This site poses a mixed chemical problem. The target, a PRC-barrel domain protein from Actinomycetes, presents a loop carrying exposed isoleucines, with strands and a helix nearby that mingle nonpolar side chains with arginines. A partner has to cover greasy surface while offering something in return to any polar group it takes out of water.

The target sequence is MGYRERRVEMIARAAAPYLEPGEQIRTGFMTVTGSGIITVPAETIVVTDRAVLVVGRDGAQRLPRDVRFGKPSGIYHKFELDRTYKVHRQWFKEVVAADEALGASSTDDGPAAGPAAGEH

The starting design, a 92-residue minibinder, is VRVEYRLDDRTVVRVTADDLDPDGRNATYTLEATVDGRTRRGQLVVDGDTVTARKFSPDGRVIEEQTYENVPFDSPMTWDALVDNVRAAAAQ

Co-folded model of the target and the binder:
Amino acid sequence: MGYRERRVEMIARAAAPYLEPGEQIRTGFMTVTGSGIITVPAETIVVTDRAVLVVGRDGAQRLPRDVRFGKPSGIYHKFELDRTYKVHRQWFKEVVAADEALGASSTDDGPAAGPAAGEH
Amino acid sequence: VRVEYRLDDRTVVRVTADDLDPDGRNATYTLEATVDGRTRRGQLVVDGDTVTARKFSPDGRVIEEQTYENVPFDSPMTWDALVDNVRAAAAQ
């Protein structure tokens, strides 16, 4: 299993206890905390077709699926949900995918159903 | 375990992990960025779900220390994030 496949699996595992029946994961990413040369993992953000889940050690918070995370740049991207979160650039593609999925969810477009080839 | 990256003529990044168990639930990470001969040094001491982060002066004294609780440090990409964060900090 490649590095990117493990990231997808980790997001799915974090979300699994909190998904409603039929709820579909669109993307996800991990936040960090700390300053300077110190970085510590914090929460897992899971974007579904219905909600934004903020998954921590003590459970998950379900938030409305109505915000955009913004176009990320630089080393860290900050965004607001219930509070300010920070995401390292290793997750920027997933952040972009989350905003793209917001538009797609209103049209019922099924982007990944066809191809069976996963190559990294 | 140690990784070292030379980013350019003036910049070296080094991340060392000691006392690492297979799941990363106990480890000591030493984080170093050297720019123009000046080294910034930090440490993460992982003890289960608790991480103690330290920053050091050039002479090796602790100048900042903070404890983080309930840290999900069992992620396989944590190592990549530590390395890239030190690289990013060195570039600033």

All structures and outcomes here are computed, so they predict binding and do not measure it.

At the outset, the binder's strands meet target Ile37, Ile38 and Val40, while its helix reaches target Met10, Tyr76, His88 and Trp91. Every mutation is in the binder, and each trial builds on the best design so far, the current lead.

## Trial 1

The Leu31Phe/Ala81Arg variant is a keeper, predicted to bind better than the start. On the binder's helix, Ala81 only grazes target Gln90. The arginine lies against target Val32, Thr39, Pro41, His88 and Gln90, and hydrogen-bonds to Gln90 and to both the side chain and backbone of Thr39. A long aliphatic stem with a hydrogen-bonding tip plausibly suits this mixed surface. On the third strand, position 31 trades target Ile37 for Ile38. Elsewhere, binder Asp74 gains a salt bridge to target Arg6, and binder Lys55 lets go of target Ser35 and Ile38. Both mutations are carried forward, their separate shares unknown.

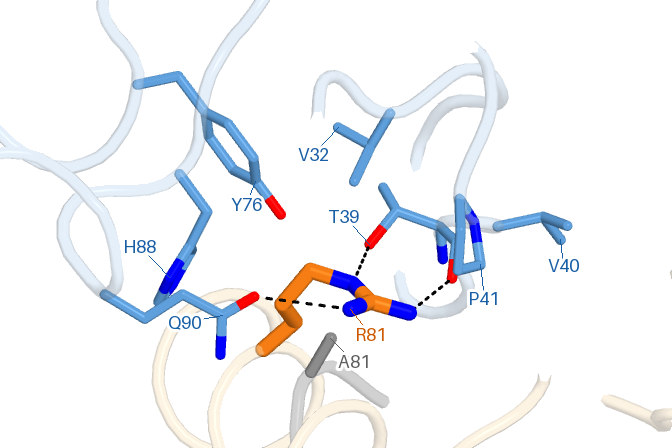
Ala81Arg, with the old side chain in gray, the new one in orange, and target residues including Val32, Thr39, His88 and Gln90 in blue. Throughout, dashed lines are the polar contacts of just the one model drawn; the description keeps to bonds found in a majority of the models.

## Trial 2

When you put Thr78Ser/Ala88Glu into the binder, predicted affinity falls. Both positions are on the helix, at the margin of the interface. Thr78 has no steady contact and the serine only brushes target Gln90, while Glu88 adds a faint touch of target Tyr76 to the alanine's faint touch of Ile75. The losses lie elsewhere: binder Leu44, Pro72 and Pro76 leave target Ile38, Met30 and Tyr3, respectively, which suggests a less favorable seating. Neither mutation is kept.

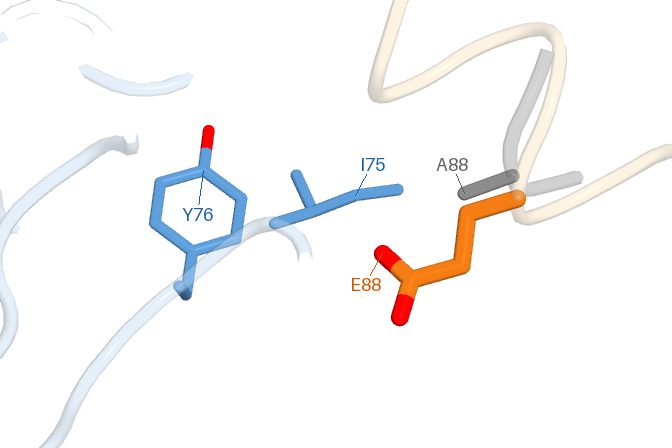
Ala88Glu beside target Ile75 and Tyr76.

## Trial 3

Arg40Glu/Asn70Gln leaves the binder's predicted hold much looser than the current lead's, with no reliable placement on the target. Binder Arg40, on the fourth strand, normally rests against target Ile37, whereas Asn70, in a loop, just skims target Arg57. Glutamate may be a poor substitute because it has less hydrocarbon to offer and brings its charge nearer the isoleucine, though the glutamine cannot be cleared.

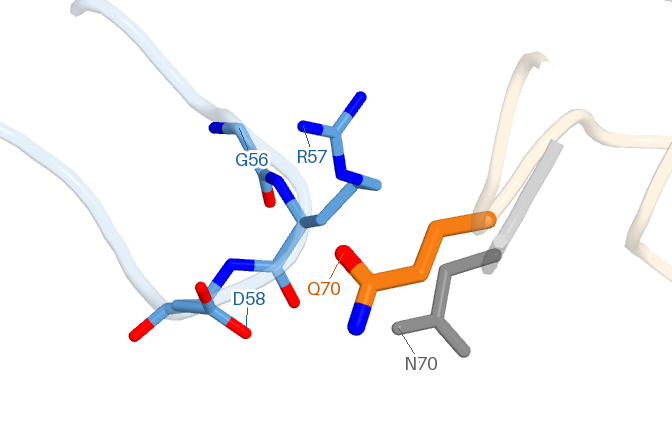
Asn70Gln, with the variant laid onto the earlier design's pose, near target Gly56, Arg57 and Asp58.

## Trial 4

Ser75Tyr/Ala88Glu comes out as a large predicted improvement, and the pair enters the current lead. The contacts do little to explain it. Binder position 75, on the helix, makes no steady contact as serine or tyrosine, and Glu88 grazes target Ile75 as the alanine does. Binder Ala33 gains target Ile37, while binder Pro72 loses target Pro41. Since Ala88Glu also appears in the setback of trial 2, its partner mutation seems to matter, perhaps through the way the helix sits.

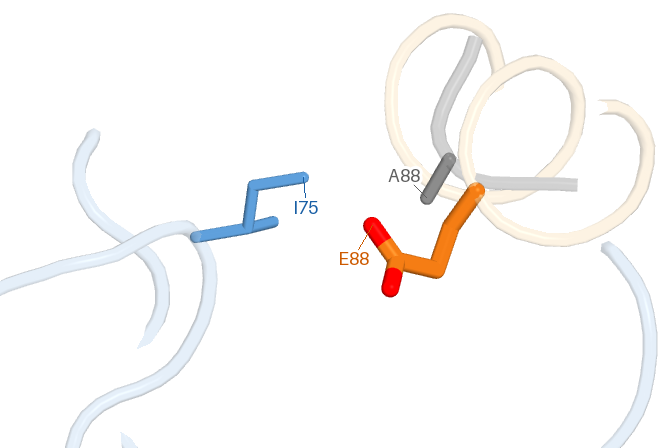
Ala88Glu beside target Ile75.

## Trial 5

Given Arg40Trp/Asp49Trp, the variant is expected to fall far short of the current lead. Binder Trp40 keeps target Ile37 and adds Ile38, and binder Leu82 also gains Ile37. However, Asp49, in a binder loop, gives up a salt bridge with target Arg13, and the tryptophan merely lies against that arginine and target Glu9. Replacing a charge pair with a bulky ring is a plausible cost, and the extra nonpolar contact does not rescue the design.

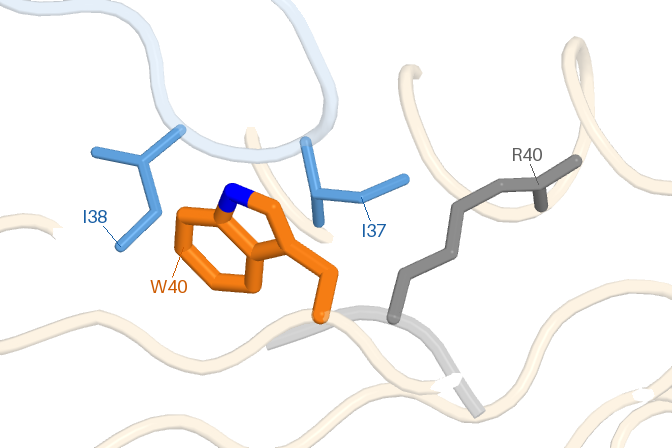
Arg40Trp with target Ile37 and Ile38.

## Trial 6

What Asp74Leu/Arg81Ala does to predicted binding is reduce it sharply, leaving no trustworthy complex. Asp74, in the loop before the binder's helix, pairs with target Arg6 and touches Met10. Leucine could supply the nonpolar contact but not the charge. Alanine at 81 can neither span the target surface from Val32 to His88 nor make the arginine's hydrogen bonds to Thr39 and Gln90. Either loss could be responsible.

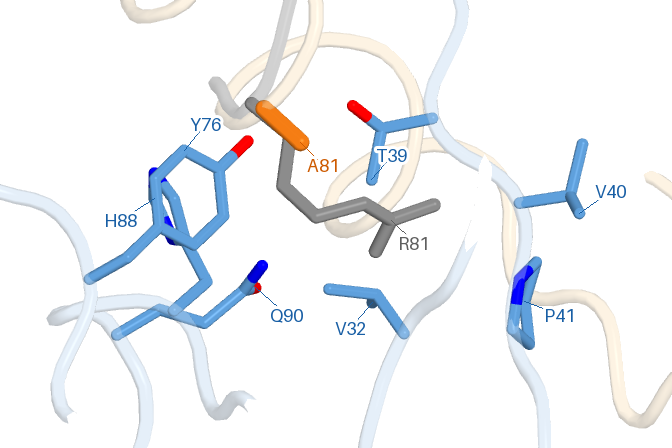
Arg81Ala among target Val32, Thr39, His88 and Gln90.

## Trial 7

The Asp74Val/Met77Pro variant is one to drop, predicted to bind far worse and lacking a dependable docking position. Valine again removes the charge facing target Arg6. Met77, early in the binder's helix, nestles among target Tyr3, Met10, Gln90 and Trp91 and makes a backbone hydrogen bond to Gln90. A flexible, nonpolar methionine suits such aromatic surroundings. Proline lacks its reach, has no amide hydrogen and may distort the helix.

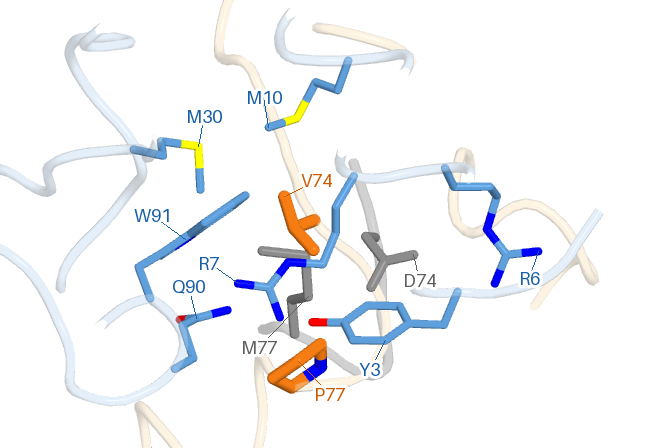
Asp74Val and Met77Pro facing target Tyr3, Arg6, Met10, Gln90 and Trp91.

## Trial 8

With Glu64Lys/Arg81Trp in the binder, predicted affinity falls steeply and the docking becomes uncertain. Glu64, on the sixth strand, hydrogen-bonds to target Ser35, and lysine reverses its charge. Tryptophan at 81 has ample bulk, but its rigid ring is unlikely to reproduce the arginine's bonds to target Thr39 and Gln90. Size alone may not be enough there, although the lysine clouds that reading.

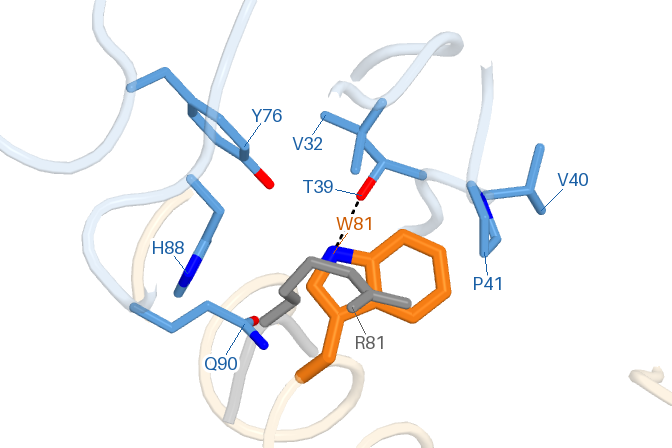
Arg81Trp among target Val32, Thr39, His88 and Gln90.

## Trial 9

Phe31Leu/Arg81Ala leaves the modelled grip far looser, without a convincing bound arrangement. This undoes trial 1, removing the phenyl ring that meets target Ile38 and the arginine that bonds to target Thr39 and Gln90. Binder Tyr75 and Glu88 are still present, so their benefit appears to depend on at least one of the two earlier mutations.

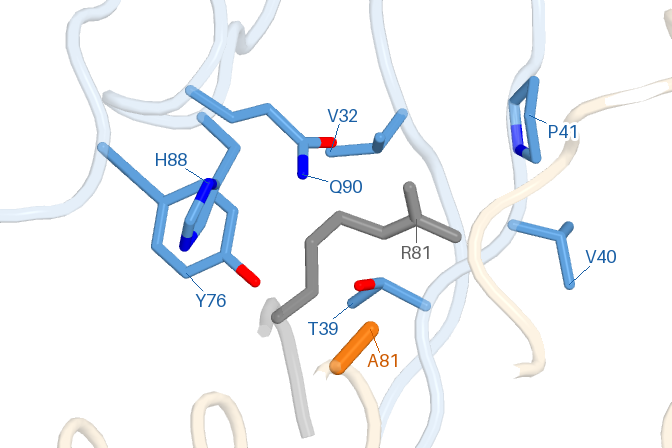
Arg81Ala, with the variant laid onto the earlier design's pose, near target Val32, Thr39, His88 and Gln90.

## Trial 10

Phe31Val/Arg40Trp amounts to a large predicted setback. Binder Val31 touches both target Ile37 and Ile38, but Trp40 now only skims Ile38, where the arginine rests on Ile37. The binder's Ala33, Tyr68 and Asp74 lose target Ile37, Thr33 and Met10, respectively. Binder Phe73 gains target Pro41, but binder Arg87 comes close to the like charge of target Arg89. Exchanging large and small shapes on neighboring strands seems to unsettle the wider fit.

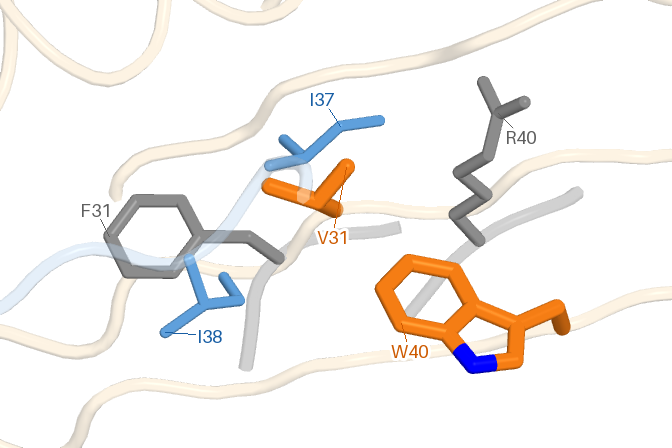
Phe31Val and Arg40Trp with target Ile37 and Ile38.

## Trial 11

With Phe31Glu/Leu82Lys, the variant is expected to bind far less well than the current lead, and it cannot be placed with confidence. Binder Phe31 lies against target Ile38, and Leu82, on the helix, lightly touches both Ile37 and Ile38. The mutations put charges where these isoleucines sit. The likely problem is the cost of stripping water from charged groups beside hydrocarbon that offers no compensation.

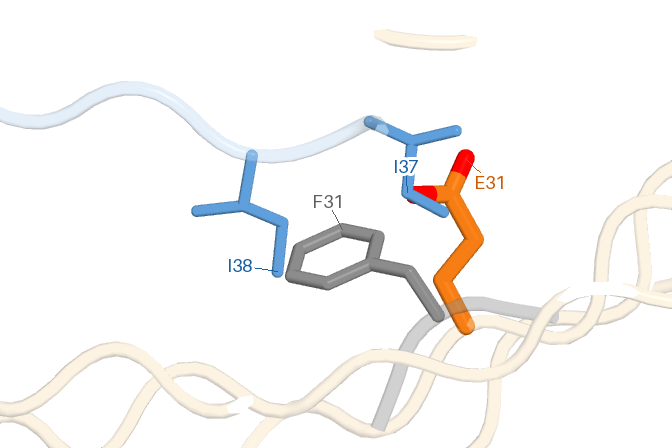
Phe31Glu, with the variant laid onto the earlier design's pose, beside target Ile37 and Ile38.

## Trial 12

The computed effect of Ala33Met/Leu44Phe is to reduce binding greatly. On the binder's strands, Met33 retains target Ile37, and Phe44 adds target Val40 to the leucine's contact with Ile38. A few other contacts appear too. But binder Arg40 leaves target Ile37, Asp74 leaves target Met10, and Arg81 loses its hydrogen bond to the backbone of target Thr39. The larger side chains may be nudging the target's loop away from its other partners.

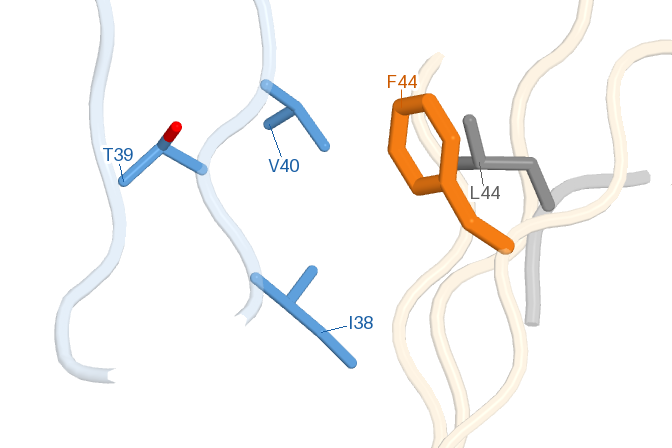
Leu44Phe with target Ile38, Thr39 and Val40.

## Trial 13

The Lys55Leu/Met77Pro variant is a discard, with far weaker predicted binding and no credible pose. In the current lead, Lys55 on the fifth strand hydrogen-bonds to target Ser35, which leucine cannot do. Proline again removes the methionine from among target Tyr3, Met10 and Trp91. The same collapse now occurs with different partner mutations, casting suspicion on Met77Pro, though each partner also removes a polar interaction.

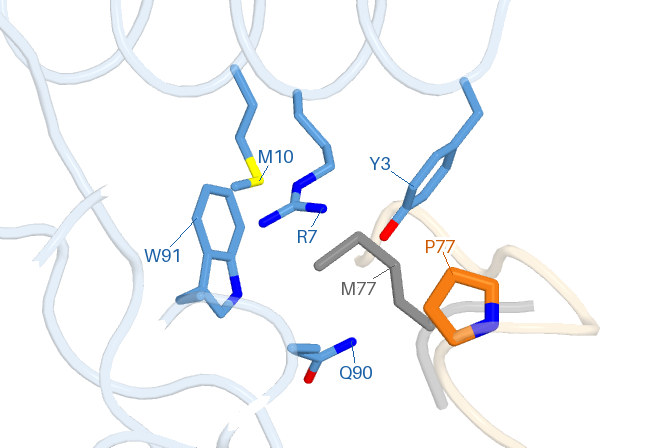
Met77Pro facing target Tyr3, Met10, Gln90 and Trp91.

## Trial 14

When Pro22Ala/Leu82Phe goes into the binder, predicted affinity rises, and both mutations join the current lead. Binder position 22, in a loop, has no steady target contact before or after. At 82, the leucine's light touch on the target's isoleucines becomes firm contact between phenylalanine and Ile37, and binder Pro72 regains target Pro41. The ring plausibly fills space the leucine leaves open, but an indirect contribution from Ala22 remains possible.

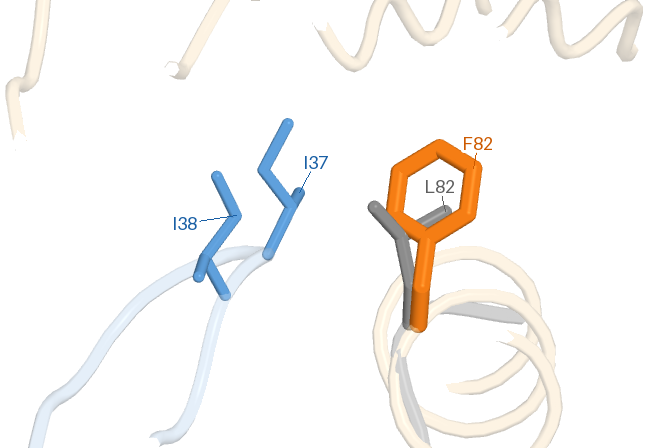
Leu82Phe with target Ile37 and Ile38.

## Trial 15

Ala33Phe/Tyr68Met makes the predicted hold much looser. Binder Tyr68, on the sixth strand, lies across target Thr33, Val40 and Arg57, whereas the slimmer methionine only brushes Thr33, Val40, Pro41 and Ala42. Binder Phe33 keeps target Ile37, but binder Arg40 loses it, just as with Met33, which hints at crowding. Binder Pro72 also leaves target Met30. Both the missing ring at 68 and the added one at 33 could contribute.

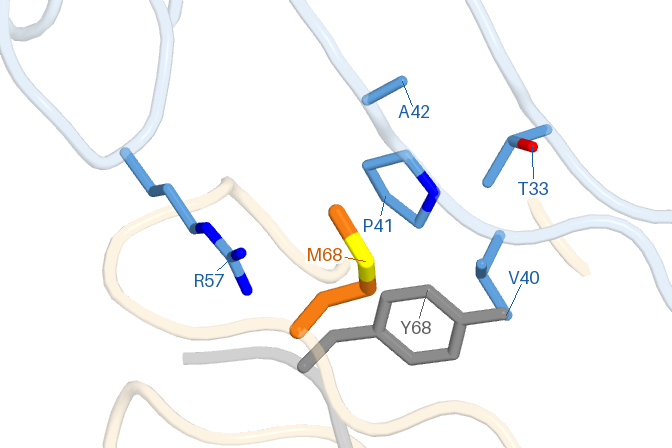
Tyr68Met near target Thr33, Val40, Pro41, Ala42 and Arg57.

## Trial 16

The verdict on Phe31Ala/Leu44Met is a large predicted setback. Both binder positions normally contact target Ile38, and both leave it: Ala31 just grazes target Ile37, and Met44 turns to target Val40. Binder Asn85 gains a hydrogen bond to target Thr39, while binder Pro72 loses target Pro41. Uncovering Ile38 is the simplest interpretation.

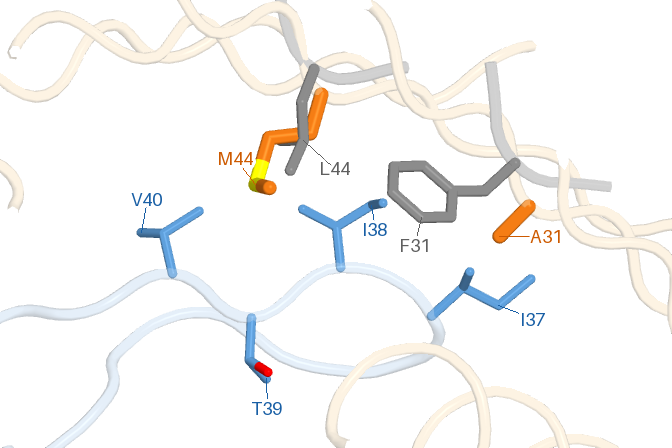
Leu44Met and Phe31Ala with target Ile37, Ile38, Thr39 and Val40.

## What the target wants

The best design comes from trial 14 and carries Pro22Ala/Leu31Phe/Ser75Tyr/Ala81Arg/Leu82Phe/Ala88Glu. It is predicted to bind far better than the start, with a confidently modelled interface.

Its sequence is VRVEYRLDDRTVVRVTADDLDADGRNATYTFEATVDGRTRRGQLVVDGDTVTARKFSPDGRVIEEQTYENVPFDYPMTWDRFVDNVREAAAQ

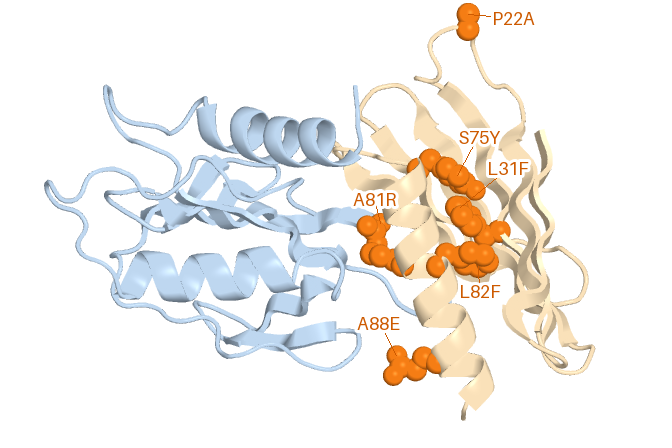
The final complex, with the target in pale blue, the binder in pale orange and side chains that differ from the start as orange spheres.

The predictions favor a fitted nonpolar cover for the target's isoleucines: binder Phe31 and Leu44 against Ile38, and binder Phe82, Val86, a small Ala33 and Arg40 around Ile37. They also favor an aromatic Tyr68 across target Thr33, Val40 and Arg57, and a flexible Met77 among target Tyr3, Met10 and Trp91.

Around these, the preferred designs supply specific polar partners. Binder Arg81 reaches target Thr39 and Gln90, and binder Asp74 pairs with target Arg6. Binder Asp84 and Asn85, never varied, engage target His88 and Arg89, and target Tyr76 and the Ile37 backbone, respectively. Binder Tyr75 and Glu88 are worth keeping together, although Glu88's contact with target Ile75 hardly explains their predicted benefit.

Because the mutations come in pairs, individual preferences remain inferences. With that caution, the predictions argue against short-reaching or charged replacements for Phe31, a lysine at 82, extra bulk at 33, 40 or 44, proline at 77, and any exchange that sacrifices the polar contacts of Asp74 or Arg81.